# Reviewing an antibody Fv against a bacterial YCII-related domain-containing protein

Target sequence: MNLWQYLNFVNKAEEMEMGKQLVLVGLVEPKKDKVEAFNEWYLGNHVEDTFNCPAITSVRCFKAQKGFLGDAPSGYMTIYEFEVEDAEVAEKLLGEYQSDPDSWEKREPNNGSMEIVGAGWYLEEIAFS

Starting heavy (HC) and light (LC) chains, each numbered sequentially: VH: EVKLEESGGGLVQPGGSMKLSCAASGFKFEYAQMDWVRQSPEKGLEWVAEIRNEGSNFAIHYAESVKGRFTVSRDDSKSSVYLQMNSLRAEDTGIYYCSGVLFKYWGQGTLVTVSA VL: QVVLTQSPGIMSASPGEKVTITCSASSSVELIYWFQQKPGTSPKLWIYSTSKLASGVPARFRGSGSGTSYSLTISRMEAEDAATYYCQQFSKLPQTFGGGTKLEIK

Co-folded model of the target and the binder:
């Protein structure tokens, strides 16, 4: 390994350890007999309303297509990218947004159409592109 | 309009006890983290305790200087948070603020004086 | 615990002067909150998440920094900016505040 290869390796390792992406993953689906209400509120408003949280930098909502090694765990998976790496900090920032009257005046009210199948905080461990 | 109002402060002897209350309105209290922060001329602003919401399993944390002596609690049905203070010391003297929504909103404070 | 050291402790500035207040952390934190406090009043959230201005805060204020080094800057001092400014971190427990910077108008 020459000097240039070594310096590139060190720089790449530092980049991989710095700026790791934290996400909140939500596994959700419509409640029984509430698919239209879910489409209107969750897909039509709620995901975007949540994205307006200042700590969230990106959101993607995915609809299940089929299972792989069993059934898909839920009808939808929403992935929110956060600007901080610590899940405890991110959870505080999200809670601030959710509780603040300044944010809910512009948000569509929860219409009770969503079932949360699961949710969790995940920190990027490895990434390739 | 958001309102936070502390009450229960006053004069207390060293070793004594006191309970502070904070009544809140104007925000979704059940989603809010609530904090107690105190202020004195000697130490400035000093974080005392946090109590998280139900989504965070009502987790509670204390400043080291008050751990074991102070107990924070909340009653979401009354939109209220409390601070039970036991074994009070002179260095606990100060203005006690209730703060909500991750320090966005503050009450006006209640004075606690610990003096013989 | 993370010690936040503010500098200077006290300063004066003339109207129109650029003001910089620093907050140095003893170990790395993810973000800093800043509070403005005037005598006889409660602290007011002034800058959140390091660089975002709270509602109603004049655009002459700026927050910046990362890691262990953070600052609050006023591009042009105004008489109403005279106050004590505190920095705060809640990235690591216990949560901590800086000792404050008292900013006076000349």
């Amino acid at each position: 390994m020459n000097l240039w290869q070594y310096l590139n390796f060190v720089n790449k390792a530092e980049e991989m350890e710095m700026g790791k992406q934290l996400v909140l993953v939500g596994l959700v689906e419509p409640k029984k007999d509430k698919v239209e209400a879910f489409n209107e509120w969750y897909l039509g408003n709620h995901v975007e309303d949540t994205f307006n949280c200042p700590a969230i930098t990106s959101v993607r909502c995915f609809k299940a297509q089929k299972g792989f090694l069993g059934d898909a765990p839920s009808g939808y998976m929403t992935i929110y990218e956060f600007e901080v790496e610590d899940a405890e900090v991110a959870e505080k920032l999200l809670g601030e947004y959710q509780s603040d009257p300044d944010s809910w005046e512009k948000r569509e009210p929860n219409n009770g159409s969503m079932e949360i199948v699961g949710a969790g905080w995940y920190l990027e461990e490895i990434a390739f592109s | 309009e958001v309102k936070l109002e502390e009450s229960g402060g006053g004069l207390v002897q060293p070793g004594g006890s006191m309970k502070l209350s904070c009544a809140a309105s104007g925000f979704k209290f059940e989603y809010a983290q609530m904090d107690w922060v105190r202020q004195s001329p000697e130490k400035g602003l000093e974080w005392v305790a946090e109590i998280r919401n139900e989504g965070s399993n009502f987790a509670i944390h204390y400043a080291e200087s008050v751990k074991g002596r102070f107990t924070v609690s909340r009653d979401d049905s009354k939109s209220s948070v409390y601070l039970q203070m036991n074994s009070l010391r002179a260095e606990d003297t100060g203005i006690y603020y209730c703060s909500g929504v991750l320090f966005k909103y503050w009450g006006q404070g209640t004075l606690v004086t610990v003096s013989a | 615990q993370v010690v936040l050291t503010q500098s200077p402790g006290i300063m004066s500035a003339s109207p129109g002067e650029k003001v910089t207040i620093t907050c140095s952390a003893s170990s790395s934190v993810e973000l800093i909150y800043w509070f403005q406090q005037k005598p006889g009043t409660s602290p007011k959230l002034w800058i959140y998440s390091t660089s975002k201005l709270a509602s109603g805060v004049p655009a002459r204020f700026r927050g910046s920094g990362s890691g262990t080094s953070y600052s609050l800057t006023i591009s042009r001092m105004e008489a109403e900016d005279a106050a004590t400014y505190y920095c705060q971190q809640f990235s690591k427990l216990p949560q901590t505040f800086g000792g404050g910077t008292k900013l006076e108008i000349k």

All structures and outcomes here come from computational prediction, and none has been measured.

## Step 1: HC L102V + LC S91G

The modeled complex suggests that HC L102V + LC S91G loosens binding relative to the starting design. In CDR-H3, HC Leu102 rests against the target's helical Lys92, Leu93 and Glu96, and the shorter valine no longer reaches Leu93. LC position 91 only grazes the target either way. Lost nonpolar coverage may outweigh the gains elsewhere, which include a hydrogen bond from LC Tyr33 to target Glu96.

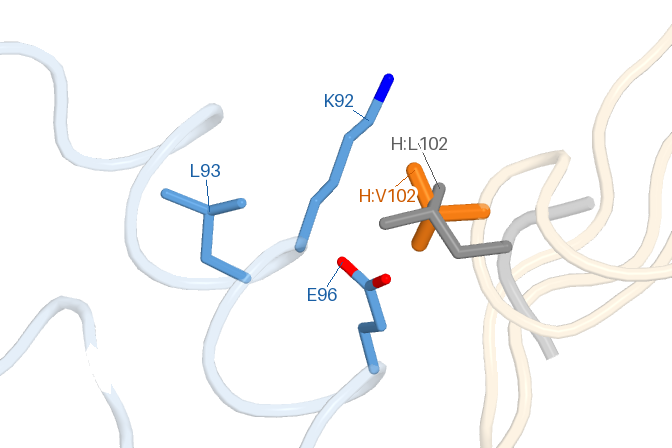
HC L102V beside target Lys92, Leu93 and Glu96, with the old side chain gray, the new one orange and target residues blue. In every panel, a dashed line is a polar contact in that particular model; the text counts only contacts that most of the models share.

## Step 2: HC R52W + HC L102V

The HC R52W + HC L102V variant is predicted to bind worse than the starting design. Tryptophan in CDR-H2 lies against target Glu88, Glu91 and Lys92, but gives up the salt bridges from HC Arg52 to those glutamates. HC Val102 again falls short of target Leu93, and HC Tyr31 loses target Gln98. Either replacement could be responsible.

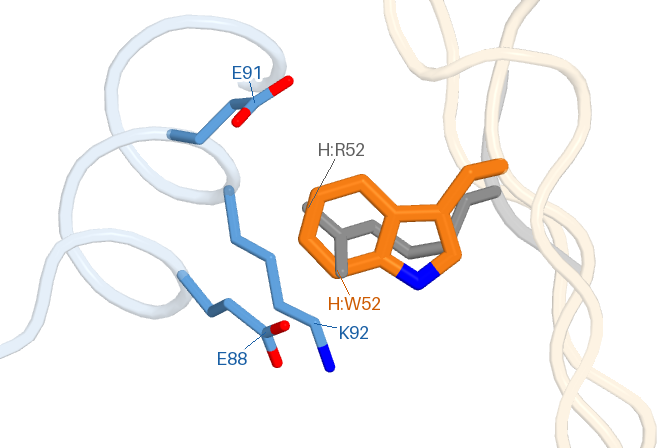
HC R52W with target Glu88, Glu91 and Lys92.

## Step 3: HC K104H + LC K52L

Here HC K104H + LC K52L is examined, and predicted binding is enhanced. In CDR-H3, HC Lys104 forms salt bridges with target Asp100 and Asp102, whereas histidine sits against target Glu96 and hydrogen-bonds to it. In CDR-L2, LC Leu52 stays against target Pro54 but gives up lysine's backbone hydrogen bond there and its salt bridge to target Glu83.

Nearby, LC Tyr33 bonds to target Glu96, LC Leu31 meets target Leu93, and HC Val101 reaches target Ser99. A closer fit around the helix may be worth more than exposed charge pairs. Both replacements are carried forward in the best design so far.

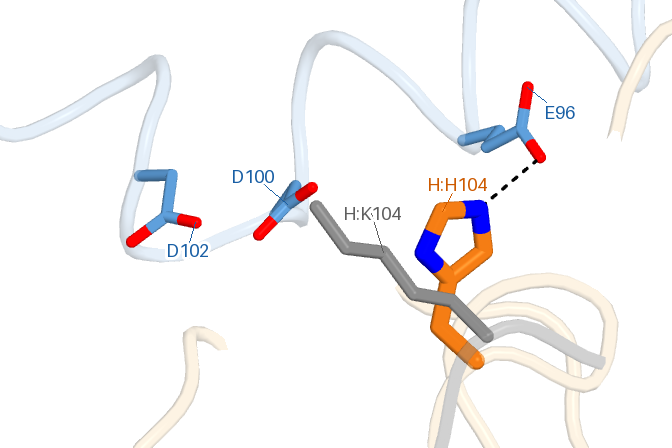
HC K104H with target Glu96, Asp100 and Asp102.

## Step 4: HC H104R + LC Y33F

Introducing HC H104R + LC Y33F lowers predicted affinity relative to the best design so far. Arginine forms salt bridges with target Glu96 and Asp100, but phenylalanine in CDR-L1 lacks the hydroxyl that bonds to Glu96. LC Leu31 and LC Tyr48 also lose their hold on the helix. Added charge apparently cannot make up for this looser fit.

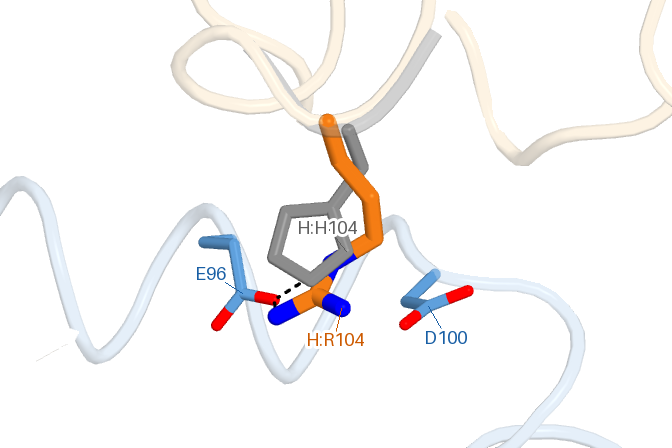
HC H104R with target Glu96 and Asp100.

## Step 5: LC E30K + LC Y48F

Binding after LC E30K + LC Y48F is predicted to be reduced. In CDR-L1, LC Glu30 touches target Val84 and Val89 and hydrogen-bonds to the backbone of target Glu85. Lysine trades these for a salt bridge to Glu85. Framework LC Phe48 keeps tyrosine's contact with target Glu96, so the lost fit at LC position 30 is the more visible explanation.

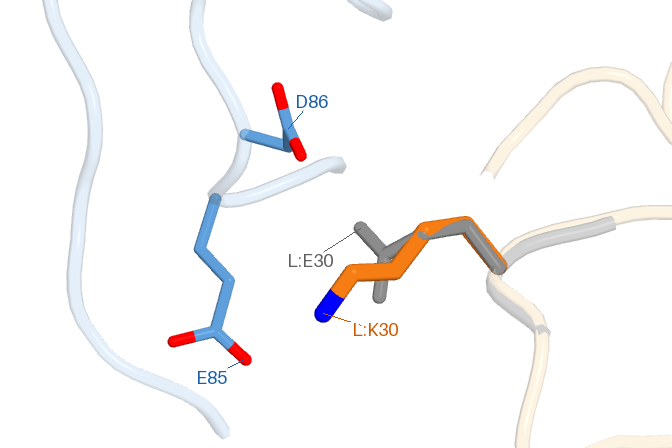
LC E30K with target Glu85 and Asp86, the old binder laid onto the new pose.

## Step 6: HC H104V + LC L31F

The model suggests that HC H104V + LC L31F loosens binding greatly. It cannot place this variant reliably, so the new contacts are unknown. Valine cannot make the hydrogen bond from HC His104 to target Glu96, and phenylalanine might crowd the spot where LC Leu31 meets target Leu93.

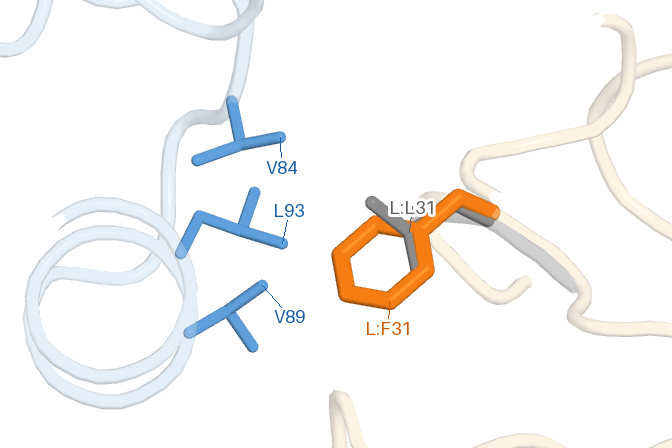
LC L31F with target Val84, Val89 and Leu93, the variant laid onto the earlier design's pose.

## Step 7: HC Y105R + LC Y33T

The HC Y105R + LC Y33T variant is expected to bind far worse. HC Tyr105, at the end of CDR-H3, hydrogen-bonds to target Asp100 and leans on target Pro101, while LC Tyr33 bonds to target Glu96. Neither new side chain keeps a lasting contact. Threonine is presumably too short for its hydroxyl to stand in for tyrosine's.

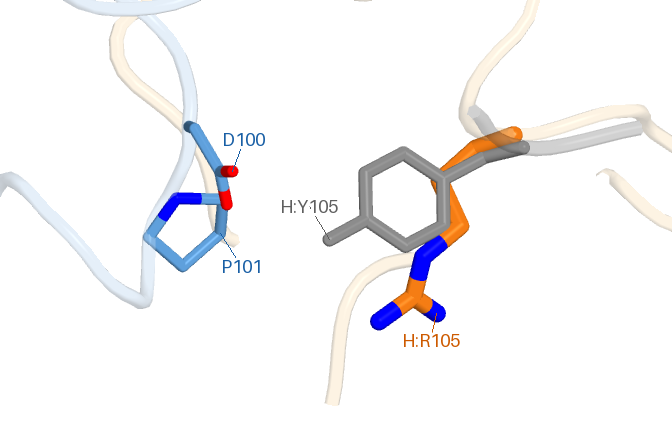
HC Y105R with target Asp100 and Pro101.

## Step 8: HC G55D + LC Y33I

With HC G55D + LC Y33I, predicted binding is greatly diminished. Isoleucine removes the hydrogen bond to target Glu96, while aspartate puts a negative charge in CDR-H2 near target Glu91, though it hardly reaches that residue. HC Arg52 also stops resting on target Lys92, and LC Leu52 leaves target Pro54. Every replacement of LC Tyr33 so far accompanies a setback, suggesting that its bond matters.

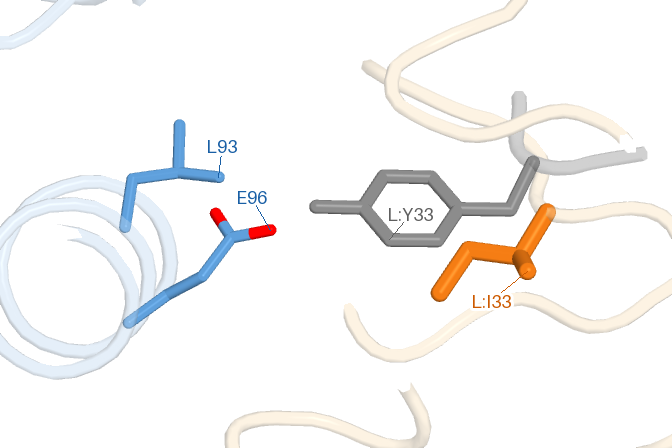
LC Y33I with target Leu93 and Glu96.

## Step 9: HC Y105N + LC S55R

Introducing HC Y105N + LC S55R leaves predicted affinity about the same, and the pair is not kept. Asparagine loses tyrosine's contacts with target Asp100 and Pro101, while LC position 55 in CDR-L2 only brushes target Asp102 either way. HC Tyr105 therefore looks dispensable, which points tentatively to LC Y33T as the main cost in step 7.

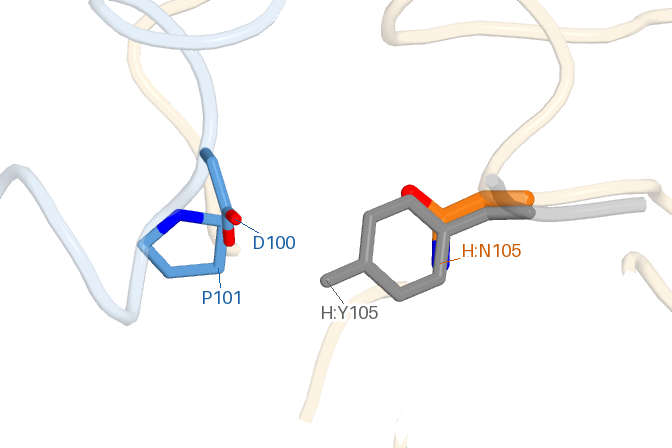
HC Y105N with target Asp100 and Pro101.

## Step 10: HC L102Y + LC S49V

Binding after HC L102Y + LC S49V is predicted to be sharply reduced, and the variant's placement is uncertain. In the best design so far, HC Leu102 nestles against target Lys92 and Glu96, and LC Ser49 in CDR-L2 skims target Leu93 and Glu96. Both replacements add bulk along this helix, where there may be little room.

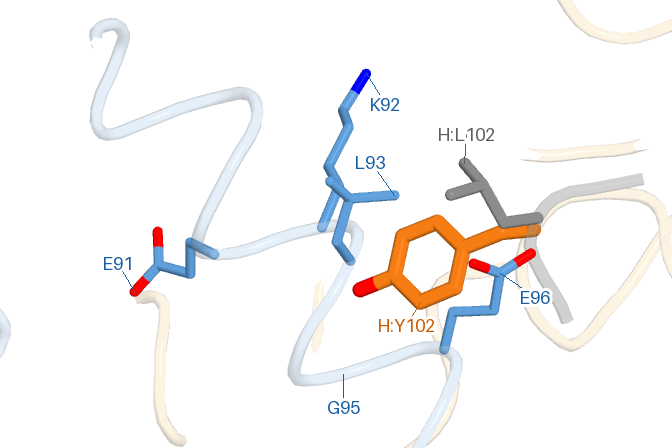
HC L102Y with target Glu91, Lys92, Leu93, Gly95 and Glu96.

## Step 11: HC L102V + HC H104K

The modeled complex suggests that HC L102V + HC H104K loosens binding greatly. Valine keeps leucine's contacts with target Lys92 and Glu96, but lysine leaves Glu96 for target Asp100 and Asp102. HC Val101 loses target Ser99, LC Tyr48 loses target Glu96, and LC Leu52 loses target Pro54. The restored salt bridges seem a poor exchange for that fit.

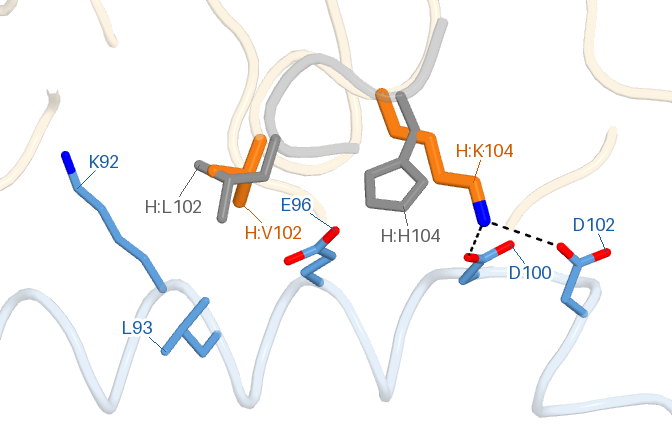
HC L102V + HC H104K with target Lys92, Leu93, Glu96, Asp100 and Asp102.

## Step 12: HC L102F + LC S91T

The HC L102F + LC S91T variant is predicted to bind far worse. Phenylalanine adds contact with target Gly95, and threonine in CDR-L3 reaches target Leu93, but the binder shifts position. In CDR-H1, HC Phe27, HC Tyr31 and HC Gln33 lose target Pro101, Ser99 and Lys92, respectively. The larger side chains may gain their contacts by displacing that loop.

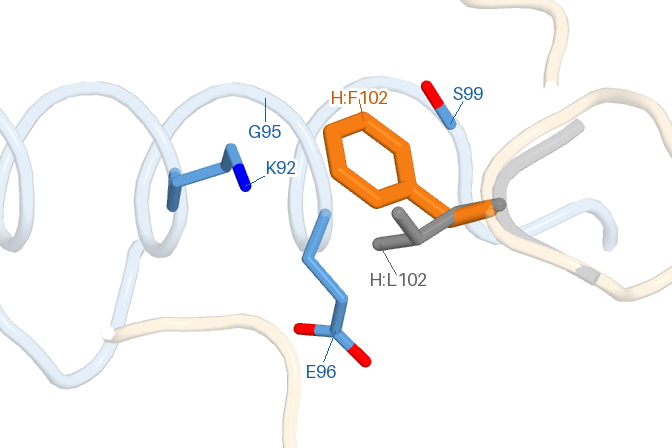
HC L102F with target Lys92, Gly95, Glu96 and Ser99, the old binder laid onto the new pose.

## Step 13: HC A32K + HC L102P

Here HC A32K + HC L102P is examined, and predicted binding is greatly diminished, with no dependable binding geometry. Lysine needs much more room than HC Ala32, which lies just within reach of target Ser99 in CDR-H1. Proline removes leucine's reach toward target Lys92 and Glu96 and may distort CDR-H3. Both explanations are conjecture.

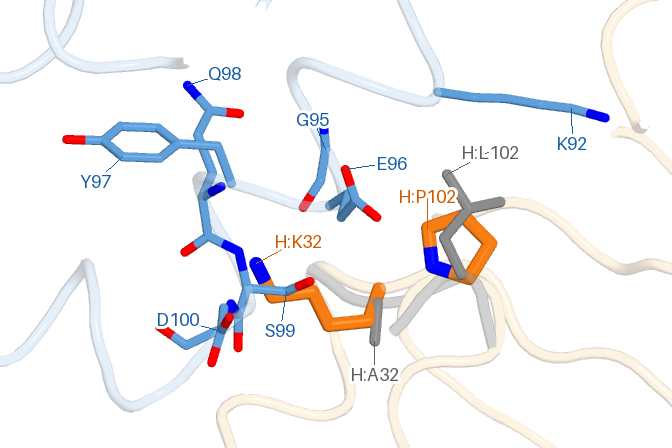
HC A32K + HC L102P with target Lys92 and Gly95 through Asp100, the variant laid onto the earlier design's pose.

## Step 14: HC H104W + LC L31M

Introducing HC H104W + LC L31M lowers predicted affinity substantially. Tryptophan still touches and hydrogen-bonds to target Glu96, and methionine still meets target Leu93. However, LC Tyr48 loses target Glu96 and LC Leu52 loses target Pro54. The larger ring may disturb its neighbors, although the contacts do not fully explain so large a drop.

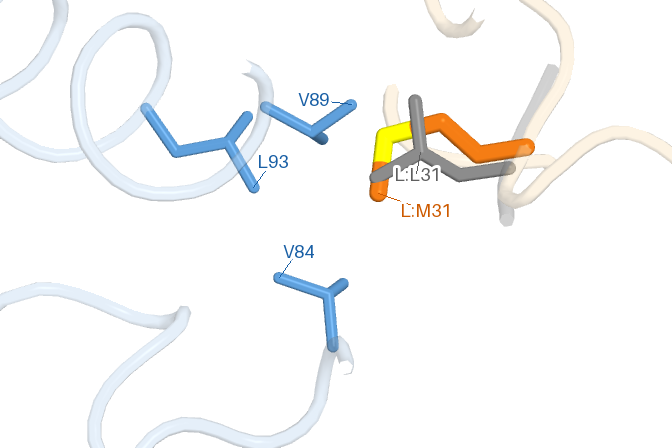
LC L31M with target Val84, Val89 and Leu93.

## Step 15: HC R52L + HC G55I

Binding after HC R52L + HC G55I is predicted to be improved. Leucine gives up arginine's salt bridges to target Glu88 and Glu91, but stays against target Lys92 without placing a like charge beside it. Isoleucine lightly touches target Gln98 as well as Glu91.

Relief of repulsion and a little more nonpolar coverage could explain the gain. Tryptophan also removes the charge in step 2, but is bulkier and comes with HC L102V. Both CDR-H2 replacements join the best design so far.

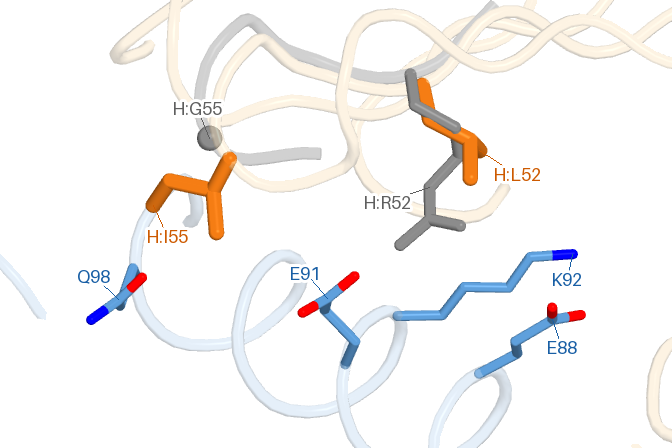
HC R52L + HC G55I with target Glu88, Glu91, Lys92 and Gln98.

## Step 16: HC I55G + HC H104K

The model suggests that HC I55G + HC H104K loosens binding greatly. Glycine gives up the light touch on target Gln98, and lysine again turns to target Asp100 and Asp102. Target Glu96 loses its contacts with HC position 104, LC Tyr33 and LC Tyr48, while HC Val101 loses target Ser99. The resemblance to step 11 implicates lysine, though neither step isolates it.

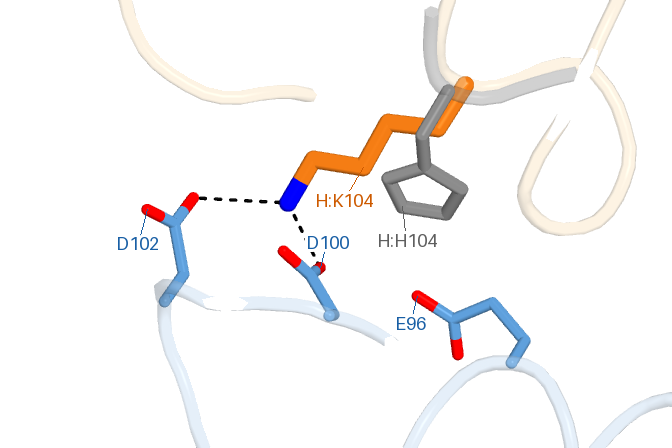
HC H104K with target Glu96, Asp100 and Asp102.

## The final design

The best design overall comes from step 15 and carries HC R52L + HC G55I + HC K104H + LC K52L. It is predicted to bind far better than the starting design, with a confidently modeled interface.

Final sequence: VH: EVKLEESGGGLVQPGGSMKLSCAASGFKFEYAQMDWVRQSPEKGLEWVAEILNEISNFAIHYAESVKGRFTVSRDDSKSSVYLQMNSLRAEDTGIYYCSGVLFHYWGQGTLVTVSA VL: QVVLTQSPGIMSASPGEKVTITCSASSSVELIYWFQQKPGTSPKLWIYSTSLLASGVPARFRGSGSGTSYSLTISRMEAEDAATYYCQQFSKLPQTFGGGTKLEIK

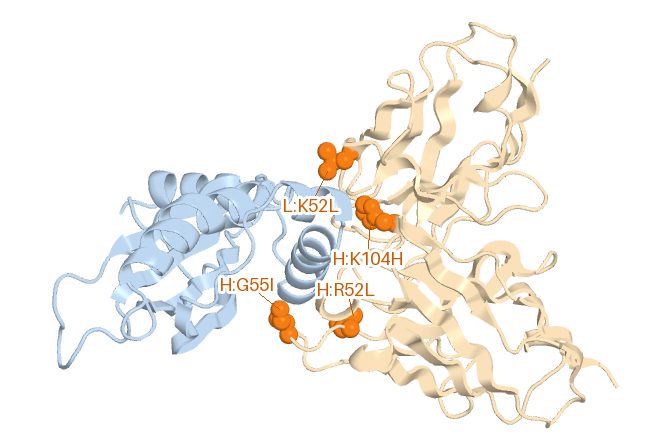
The whole final complex, with the target pale blue, the binder pale orange and side chains that differ from the start as orange spheres.

## What the target wants from a binder

The predictions favor a close fit along the helix bearing target Lys92, Leu93 and Glu96. Because replacements come in pairs, each single-position preference is an inference.

Target Glu96 is best served by hydrogen bonds from HC His104 and LC Tyr33, with HC Val101 and LC Tyr48 alongside. Target Lys92 suits a salt bridge from HC Glu50 and uncharged neighbors: HC Gln33, HC Leu52, HC Leu102 and LC Phe90. Medium-sized aliphatic side chains are favored at HC positions 52, 55 and 102, at LC position 31 against target Leu93, and at LC position 52 against target Pro54. At the edge, LC Glu30 holds the backbone of the target loop around Glu85, while HC position 105 appears more tolerant.

The predictions argue against removing LC Tyr33, shortening HC Leu102 or replacing it with a ring, and swapping HC His104 for valine or tryptophan. Above all, they discourage adding lysine or arginine simply because the target is acidic: variants that gain salt bridges at the expense of close contacts and hydrogen bonds consistently fare worse in the models.